# Tuning an antibody against a FeoA domain

The target is a FeoA domain-containing protein from Lachnospiraceae: MTLTEGKIGCVYQVERLQVKETVTRRLEALGVNEQTKITILNNKRNGSTIIRVRGTRLALGRLITDGIFIKEVQG

The starting binder is an antibody Fv: VH: EVKLVESGGGLVKLGGSLKLSCAASGFTFSDYGMSWVRQTPEKRLELVAAIAGDGSYSYYPDTVKGLFTISRDNAKNTLYLQMSRLKSEDTALYYCTRLDFRHEAAMAFAYWGQGTSVTVSS VL: DIVLTQSTSSLSASLGDRVTITCRASQDISNYLSWYQQRPDGTVKLLIYYASNLQSGVPSRFSGSGSGTDYSLTITNLEQEDIATYFCQQDYDGFPVTFGGGTKLEIK

A model of the two together, with the target as the first chain:
Amino acid sequence: MTLTEGKIGCVYQVERLQVKETVTRRLEALGVNEQTKITILNNKRNGSTIIRVRGTRLALGRLITDGIFIKEVQG
Amino acid sequence: EVKLVESGGGLVKLGGSLKLSCAASGFTFSDYGMSWVRQTPEKRLELVAAIAGDGSYSYYPDTVKGLFTISRDNAKNTLYLQMSRLKSEDTALYYCTRLDFRHEAAMAFAYWGQGTSVTVSS
Amino acid sequence: DIVLTQSTSSLSASLGDRVTITCRASQDISNYLSWYQQRPDGTVKLLIYYASNLQSGVPSRFSGSGSGTDYSLTITNLEQEDIATYFCQQDYDGFPVTFGGGTKLEIK
């Protein structure tokens, strides 16, 4: 499933990144890679998804969240 | 109101060490990445360290890697910068900043303290 | 490293003027550019992020524009409080981050 399909309050693990190479390098430079845990905090009206990763809040647009593939993590 | 207050700057000799502190208030400290940005006497701005909200990931440019250590104490809402083997080029005004990741994961140094001055004497 | 060039190091303008400060990157940075205001007392504020998004609490007379390698900060209806040095900053690769050399704005 993609990060876009994720539910608020749920914790997911990144399976793979399928976004532009520029965006991939940027996410990896911020510590987001395969096996990274992501918590979905909120969805904004403009289509942005607010996540927490490594205790840090990130705002991601739909084009990016559509290319982040995730799986559920046991709570 | 977000407030960041740096301390610990001063005069230090070449090769010396210094630890800077930044007291944070007005926001949930552990929810945000933090960084140190310095301004040289020539007025150039440089990122010298960044740290994730839970402290599990840190970044250093090559110029200070192995010499500076960024850390945080989330129970005390305090950010630190341990500086070692200081050189004359480390003379600068050191700002504590809150590091936000906004639209398209764009970095923003969203809030800045007033800075603490470090002078490395020969 | 990606070099940001602010070709004008100093500007003078009158109250009420419209000014434009430019920032050129040594390569395409795909709108990963922010603008900062440093007042004479050393206070630094974020103005614009991701090329054109206005930071909360910043007056609407500030705006950012540009793409690729060429970016601009525009200030309209210039006020006394706008006396400051303005810096651009890129984060195209996340890290490393670089800043422009600054543009000092003075009011006649």
């Amino acid at each position: 499933m993609t990060l876009t399909e994720g539910k608020i309050g749920c914790v997911y693990q990144v399976e793979r990144l399928q976004v532009k190479e520029t965006v991939t390098r940027r996410l990896e430079a911020l510590g987001v890679n395969e096996q990274t845990k992501i918590t979905i905090l909120n969805n904004k009206r403009n289509g942005s998804t607010i996540i927490r990763v490594r205790g840090t809040r990130l705002a991601l647009g739909r084009l990016i969240t559509d290319g982040i593939f995730i799986k559920e993590v046991q709570g | 109101e977000v407030k960041l207050v740096e301390s610990g700057g001063g005069l230090v000799k070449l090769g010396g060490s210094l630890k800077l502190s930044c007291a944070a208030s007005g926001f949930t400290f552990s929810d945000y990445g933090m960084s140190w940005v310095r301004q040289t006497p020539e007025k150039r701005l440089e990122l010298v360290a960044a740290i994730a909200g839970d402290g599990s990931y840190s970044y250093y440019p090559d110029t200070v890697k192995g010499l500076f250590t960024i850390s945080r104490d989330n129970a005390k809402n305090t950010l630190y910068l341990q500086m070692s083997r200081l050189k004359s080029e480390d003379t600068a005004l050191y700002y504590c900043t809150r590091l936000d990741f906004r639209h398209e994961a764009a970095m923003a140094f969203a809030y800045w303290g007033q800075g603490t001055s470090v002078t490395v004497s020969s | 490293d990606i070099v940001l060039t602010q070709s004008t190091s100093s500007l003078s303008a009158s109250l009420g003027d419209r000014v434009t400060i430019t920032c050129r990157a040594s390569q395409d940075i795909s709108n990963y550019l922010s603008w900062y205001q440093q007042r004479p007392d050393g206070t630094v504020k974020l103005l614009i992020y991701y090329a054109s998004n206005l930071q909360s609490g910043v007056p609407s007379r500030f705006s950012g524009s540009g793409s690729g390698t060429d970016y601009s900060l525009t200030i309209t209806n210039l006020e006394q409080e706008d006396i400051a040095t303005y810096f651009c900053q890129q984060d195209y690769d996340g890290f490393p981050v670089t800043f422009g050399g600054g543009t000092k704005l003075e009011i006649k």

The site spans a helix (T22 to L30), strand residues R52, T56, R57, L58 and L60, a turn at R54 and G55, and nearby I64. It mixes arginines with hydrophobic side chains. Antibody residues are marked heavy or light, unmarked residues are the target's, and numbering is sequential along each chain.

Every structure and outcome here is computed from modelled complexes, not measured.

## Variant 1

Problem: How do heavy D54→N, heavy Y57→E and light Y32→M compare with the start?

Solution: The variant ranks lower. Originally, heavy D54 and Y57 lie against R54, heavy Y57 hydrogen-bonds to the A29 backbone, and light Y32 rests on R26. Losing the aromatic rings may cost packing, but the new pose is too uncertain to tell.

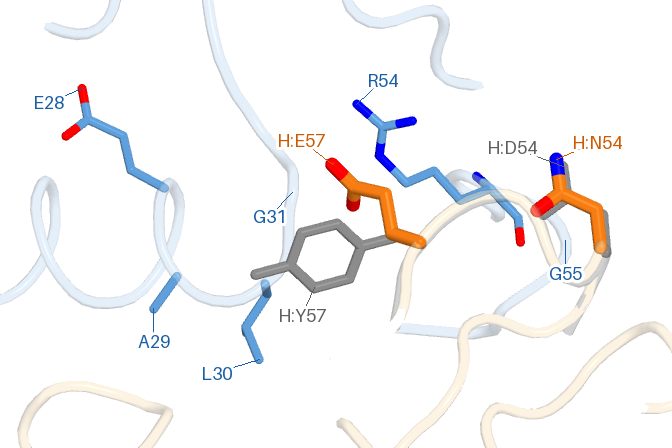
Heavy Y57→E and D54→N overlaid on the earlier pose near A29 and R54, with old side chains gray, new ones orange and target residues blue. These views use one predicted model apiece and draw its polar contacts as dashes; the text follows the consensus of the predictions, so the two can differ.

## Variant 2

Problem: What happens with heavy G53→P, heavy Y57→N and light F95→K?

Solution: Predicted binding is weaker, with no dependable pose. Heavy G53 makes backbone hydrogen bonds with R54 and T56, which rigid proline could disturb. Light K95 also puts charge where phenylalanine grazed A29 and L30.

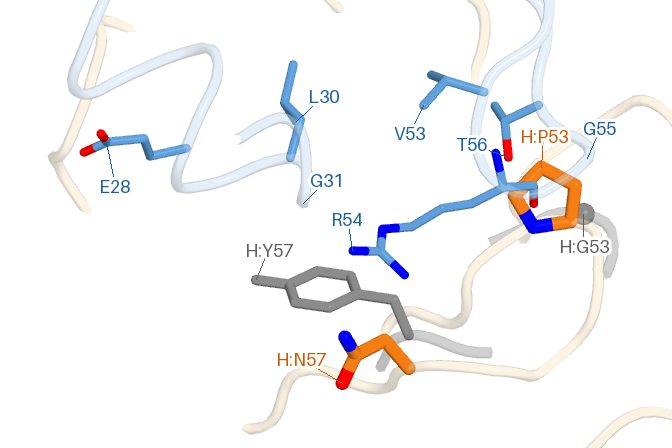
Heavy Y57→N and G53→P overlaid on the earlier pose near L30, R54 and T56.

## Variant 3

Problem: What do heavy G53→W and R102→M do?

Solution: They are predicted to impair binding. Heavy R102 only brushes A59, whereas heavy G53 sits close against the target's turn, perhaps leaving no room for tryptophan. The model is too unsure to confirm this.

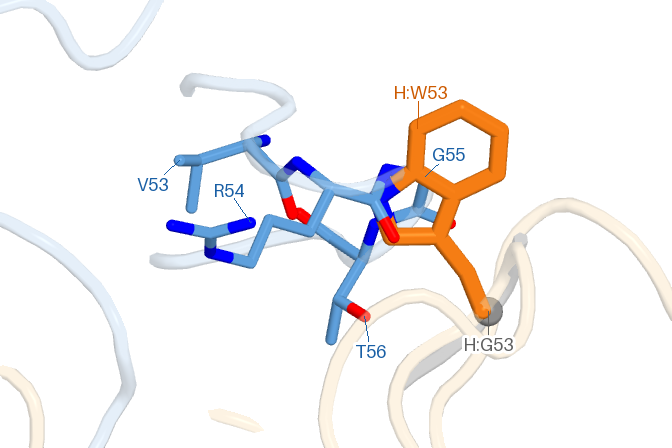
Heavy G53→W overlaid on the earlier pose beside R54, G55 and T56.

## Variant 4

Problem: How does heavy Y57→R fare alongside light F95→N?

Solution: This pair ranks worse. It removes both aromatics near A29, a plausible cost, though no reliable pose shows what their replacements do.

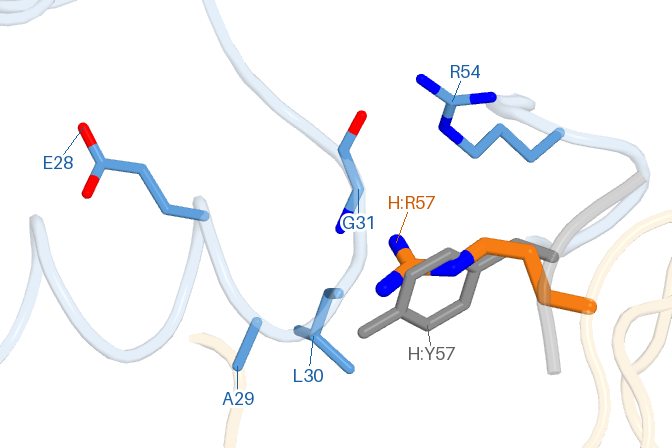
Heavy Y57→R near A29, G31 and R54.

## Variant 5

Problem: What if heavy Y57→R comes with light Y92→H?

Solution: The variant ranks higher and becomes the running best. Light position 92 trades packing on T22 for a backbone hydrogen bond to R26. Heavy R57 loses the A29 bond and lies against G31 and R54, despite sharing R54's positive charge. Variant 4 has the same arginine, so the light-chain substitutions account for their different outcomes.

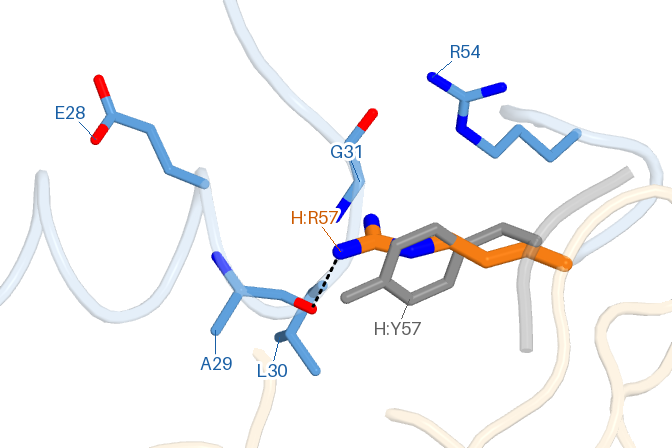
Heavy Y57→R beside G31 and R54.

## Variant 6

Problem: What follows from heavy R57→Y and light D93→F?

Solution: The modelled interaction gets stronger, and this is the new running best. The restored tyrosine regains the A29 bond, covers L30, G31 and R54, and removes the like-charge pairing. Light F93 exchanges a salt bridge with R25 for packing against T22 and R25, while light F95 settles onto L30. Either substitution could drive the gain.

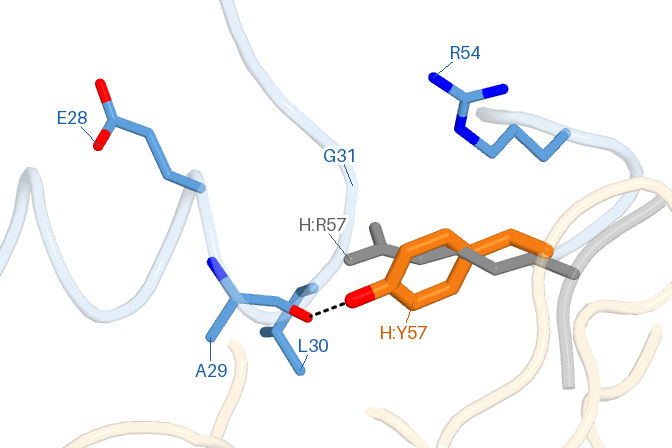
Heavy R57→Y beside A29, L30, G31 and R54.

## Variant 7

Problem: Where do heavy A105→P, heavy M107→Q and light F93→D lead?

Solution: Predicted binding is much weaker, and the pose is unresolved. Proline lacks the amide hydrogen that heavy A105 can offer in its backbone bonding with A59. Light F93's ring also goes, and heavy position 107 turns polar near L30. The effects cannot be separated.

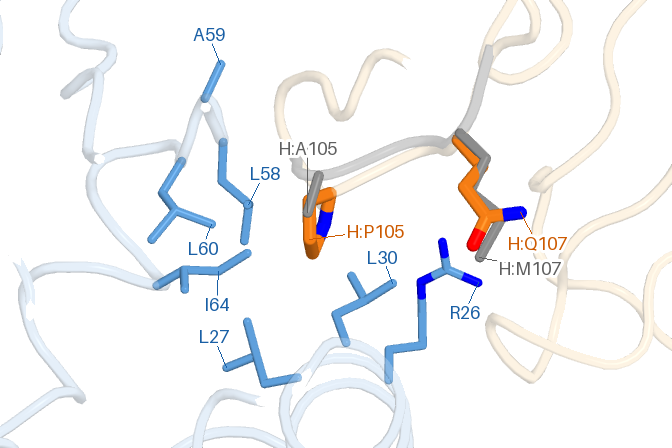
Heavy A105→P and M107→Q near R26, L30 and A59.

## Variant 8

Problem: How does heavy A105→P do with light D91→P and H92→Y?

Solution: It ranks far lower. All three original residues hydrogen-bond to R26 through the backbone, and light D91 adds a salt bridge. Changing them together may unsettle that arginine, but no trustworthy pose emerges.

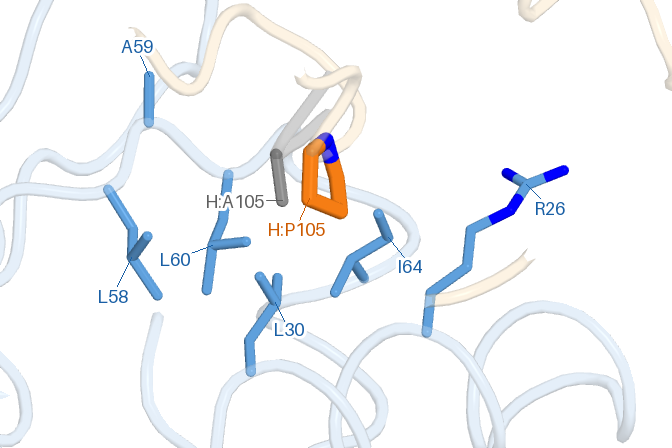
Heavy A105→P near R26, L58 and L60.

## Variant 9

Problem: What about leucines: heavy D31→L, heavy D54→L and light F95→L?

Solution: They are predicted to impair binding severely. Leucine cannot keep heavy D31's salt bridges with R52 and R57. Heavy position 54 loses its charge beside R54, and light position 95 its ring on L30. Lost charge pairing is a reasonable guess, since the pose is uncertain.

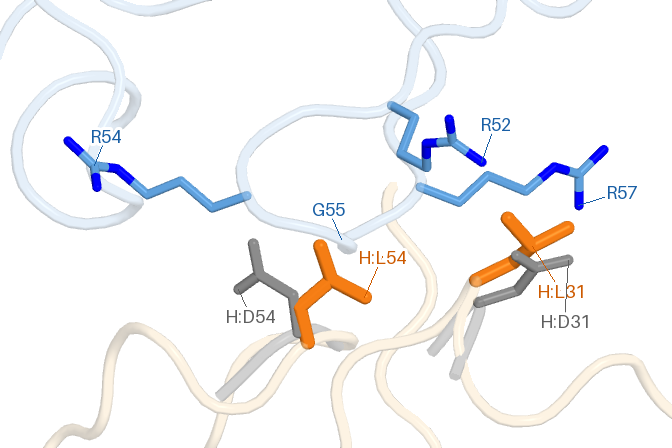
Heavy D31→L and D54→L near R52, R54 and R57.

## Variant 10

Problem: What comes of heavy R102→L, heavy E104→F and light F93→N?

Solution: The modelled interaction gets much weaker, without a settled pose. Heavy E104 bonds to the A59 and G61 backbones and leans on I64. Phenylalanine's side chain cannot make such hydrogen bonds, and light N93 offers T22 and R25 less surface, so either may contribute.

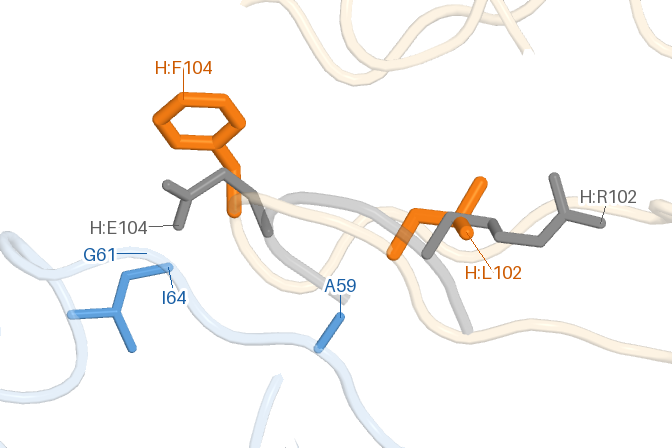
Heavy E104→F and R102→L near A59, G61 and I64.

## Variant 11

Problem: How do heavy G33→F and A105→P fare together?

Solution: The ranking is about unchanged, so variant 6 remains the running best. Heavy F33 packs against T56, which glycine only skimmed. Heavy P105 keeps the R26 bond but swaps the A59 bond for contact with L60. Heavy S56 gains a hydrogen bond to R54, while light F95 leaves L30. Gains and losses appear to cancel.

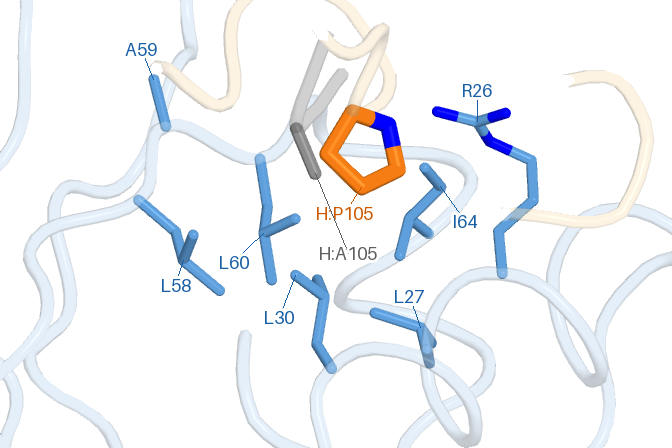
Heavy A105→P near R26, A59 and L60.

## Variant 12

Problem: What is the effect of heavy D31→Y, D54→W and E104→M?

Solution: The variant ranks far worse. Three acids disappear from a binder facing an arginine-rich site, taking heavy D31's salt bridges with them. This echoes variant 9, though the unreliable pose leaves the cause open.

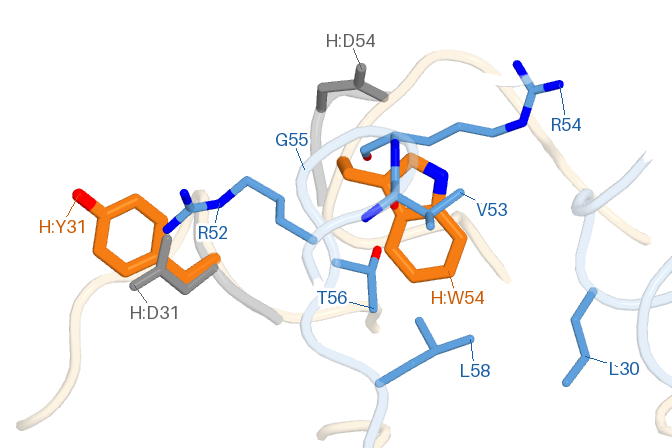
Heavy D54→W and D31→Y overlaid on the earlier pose near R52, R54 and G55.

## Variant 13

Problem: What happens with heavy F101→M, light G94→Q and light F95→Y?

Solution: Predicted binding is far weaker, and the model cannot place the binder with confidence. Heavy F101 covers L30, T56 and L58, which flexible methionine may do less well. Both light substitutions also add polar bulk near L30.

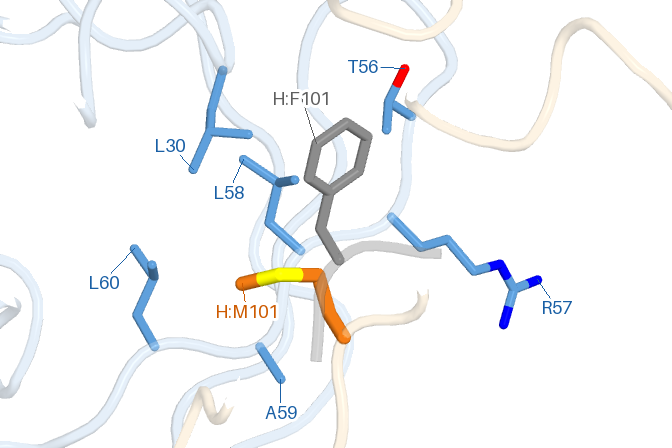
Heavy F101→M near L30, T56 and L58.

## Variant 14

Problem: What if heavy A105→P is paired with light H92→Y alone?

Solution: The pair ranks much lower. Heavy P105 reaches L27, L30 and L60 but loses the A59 bond, and heavy E104 releases A59 and G61. Light Y92 gives up histidine's packing on T22 and backbone bond to R26, and light F93 also leaves T22. The proline's packing seems unable to offset this loosening.

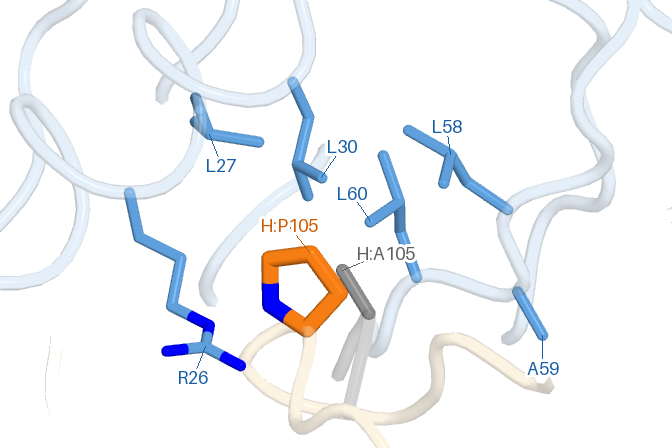
Heavy A105→P among L27, L30 and L60.

## Variant 15

Problem: How do heavy G33→F, heavy A105→P and light D91→P combine?

Solution: The modelled interaction gets much stronger, giving a new running best. Heavy F33 covers L30 and T56, and heavy P105 trades its backbone bonds for a seat among L27, L30, L58 and L60. Light P91 loses aspartate's salt bridge and backbone bond to R26, which bonds instead with light Y32 and heavy E104. Heavy S56 bonds to R54, while heavy E104 leaves A59 and G61, and heavy F101 leaves T56.

Only light D91→P separates this from variant 11, so it makes the difference in this setting, perhaps by letting R26 shift and heavy P105 sink deeper. It does not rescue variant 8, which has heavy G33 and light Y92.

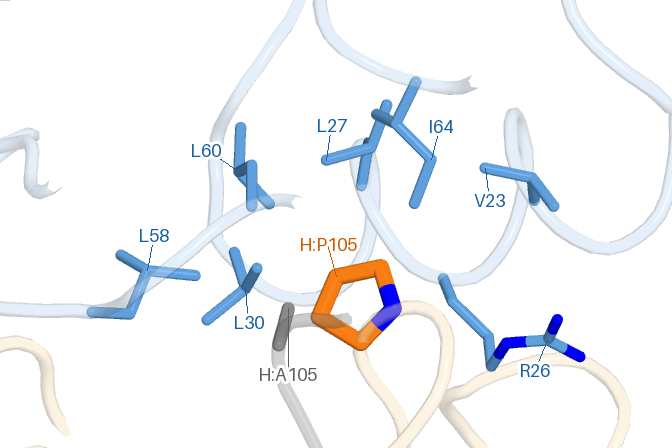
Heavy A105→P among L27, L30, L58 and L60.

## Variant 16

Problem: What do heavy F33→V and light H92→E do?

Solution: They are predicted to impair binding sharply. The smaller valine keeps T56 but no longer reaches L30. Light E92 holds neither T22 nor R26, although its charge complements arginine. Heavy Y57 also loses A29, and heavy E104 its R26 bond, suggesting a wider slip along the helix.

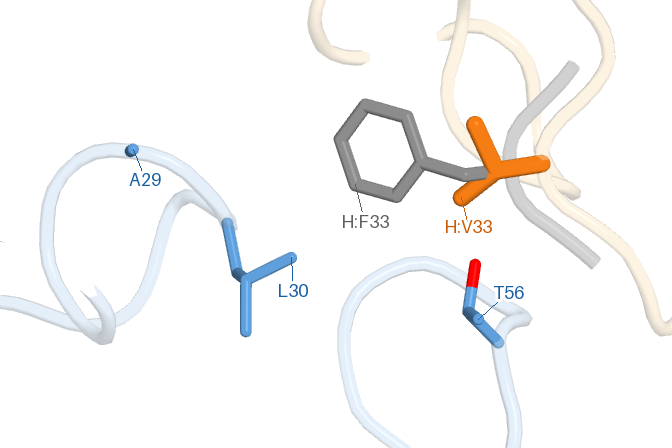
Heavy F33→V near A29, L30 and T56.

## Variant 17

Problem: How do heavy D54→N, heavy S56→I and light F93→Q fare?

Solution: The variant ranks far lower. Heavy N54 keeps R54 but loses G55, and heavy I56 lacks the hydroxyl that bonded to R54. Light Q93 keeps R25 but loses T22, while heavy P105 slips off L58. Several small losses probably add up.

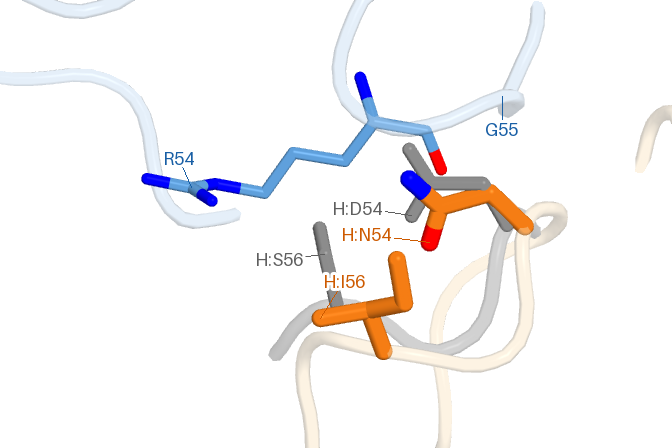
Heavy D54→N and S56→I beside R54 and G55.

## The best design

Variant 15 is the overall best and ranks far above the start, with a confidently modelled interface. It carries heavy G33→F and A105→P, plus light D91→P, Y92→H and D93→F.

Its sequence is: VH: EVKLVESGGGLVKLGGSLKLSCAASGFTFSDYFMSWVRQTPEKRLELVAAIAGDGSYSYYPDTVKGLFTISRDNAKNTLYLQMSRLKSEDTALYYCTRLDFRHEPAMAFAYWGQGTSVTVSS VL: DIVLTQSTSSLSASLGDRVTITCRASQDISNYLSWYQQRPDGTVKLLIYYASNLQSGVPSRFSGSGSGTDYSLTITNLEQEDIATYFCQQPHFGFPVTFGGGTKLEIK

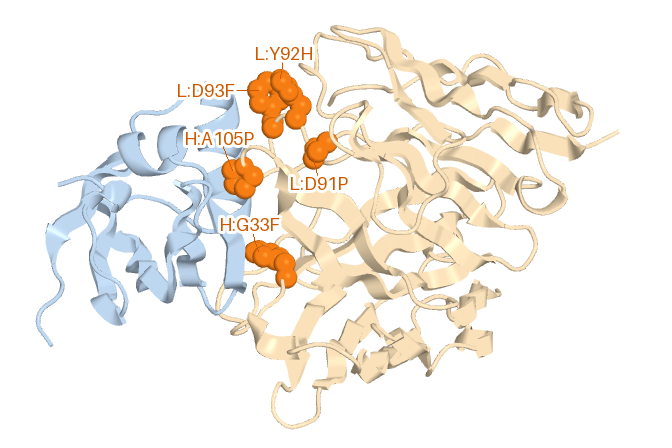
The final complex, with the target pale blue, the binder pale orange and side chains that differ from the start as orange spheres.

## What this target wants

The predictions favor hydrophobic cover for the target's leucines: phenylalanines at heavy 33 and 101, and proline at heavy 105. That proline pays off only in company, with heavy F33, light P91 and light H92.

Along the helix, they favor tyrosine at heavy 57 against A29, histidine at light 92 and phenylalanine at light 93 against T22, and phenylalanine at light 95. R26 can do without its salt bridge when light Y32, light H92 and heavy E104 supply hydrogen bonds.

At the strands and turn, they favor small or polar residues: heavy D31 pairing with R52, and heavy G53, D54 and S56 holding R54.

Avoid crowding heavy 53, replacing the heavy-chain acids with hydrophobic residues, or shrinking the aromatics over L30 and T22. These warnings come from combined substitutions, so each is an inference.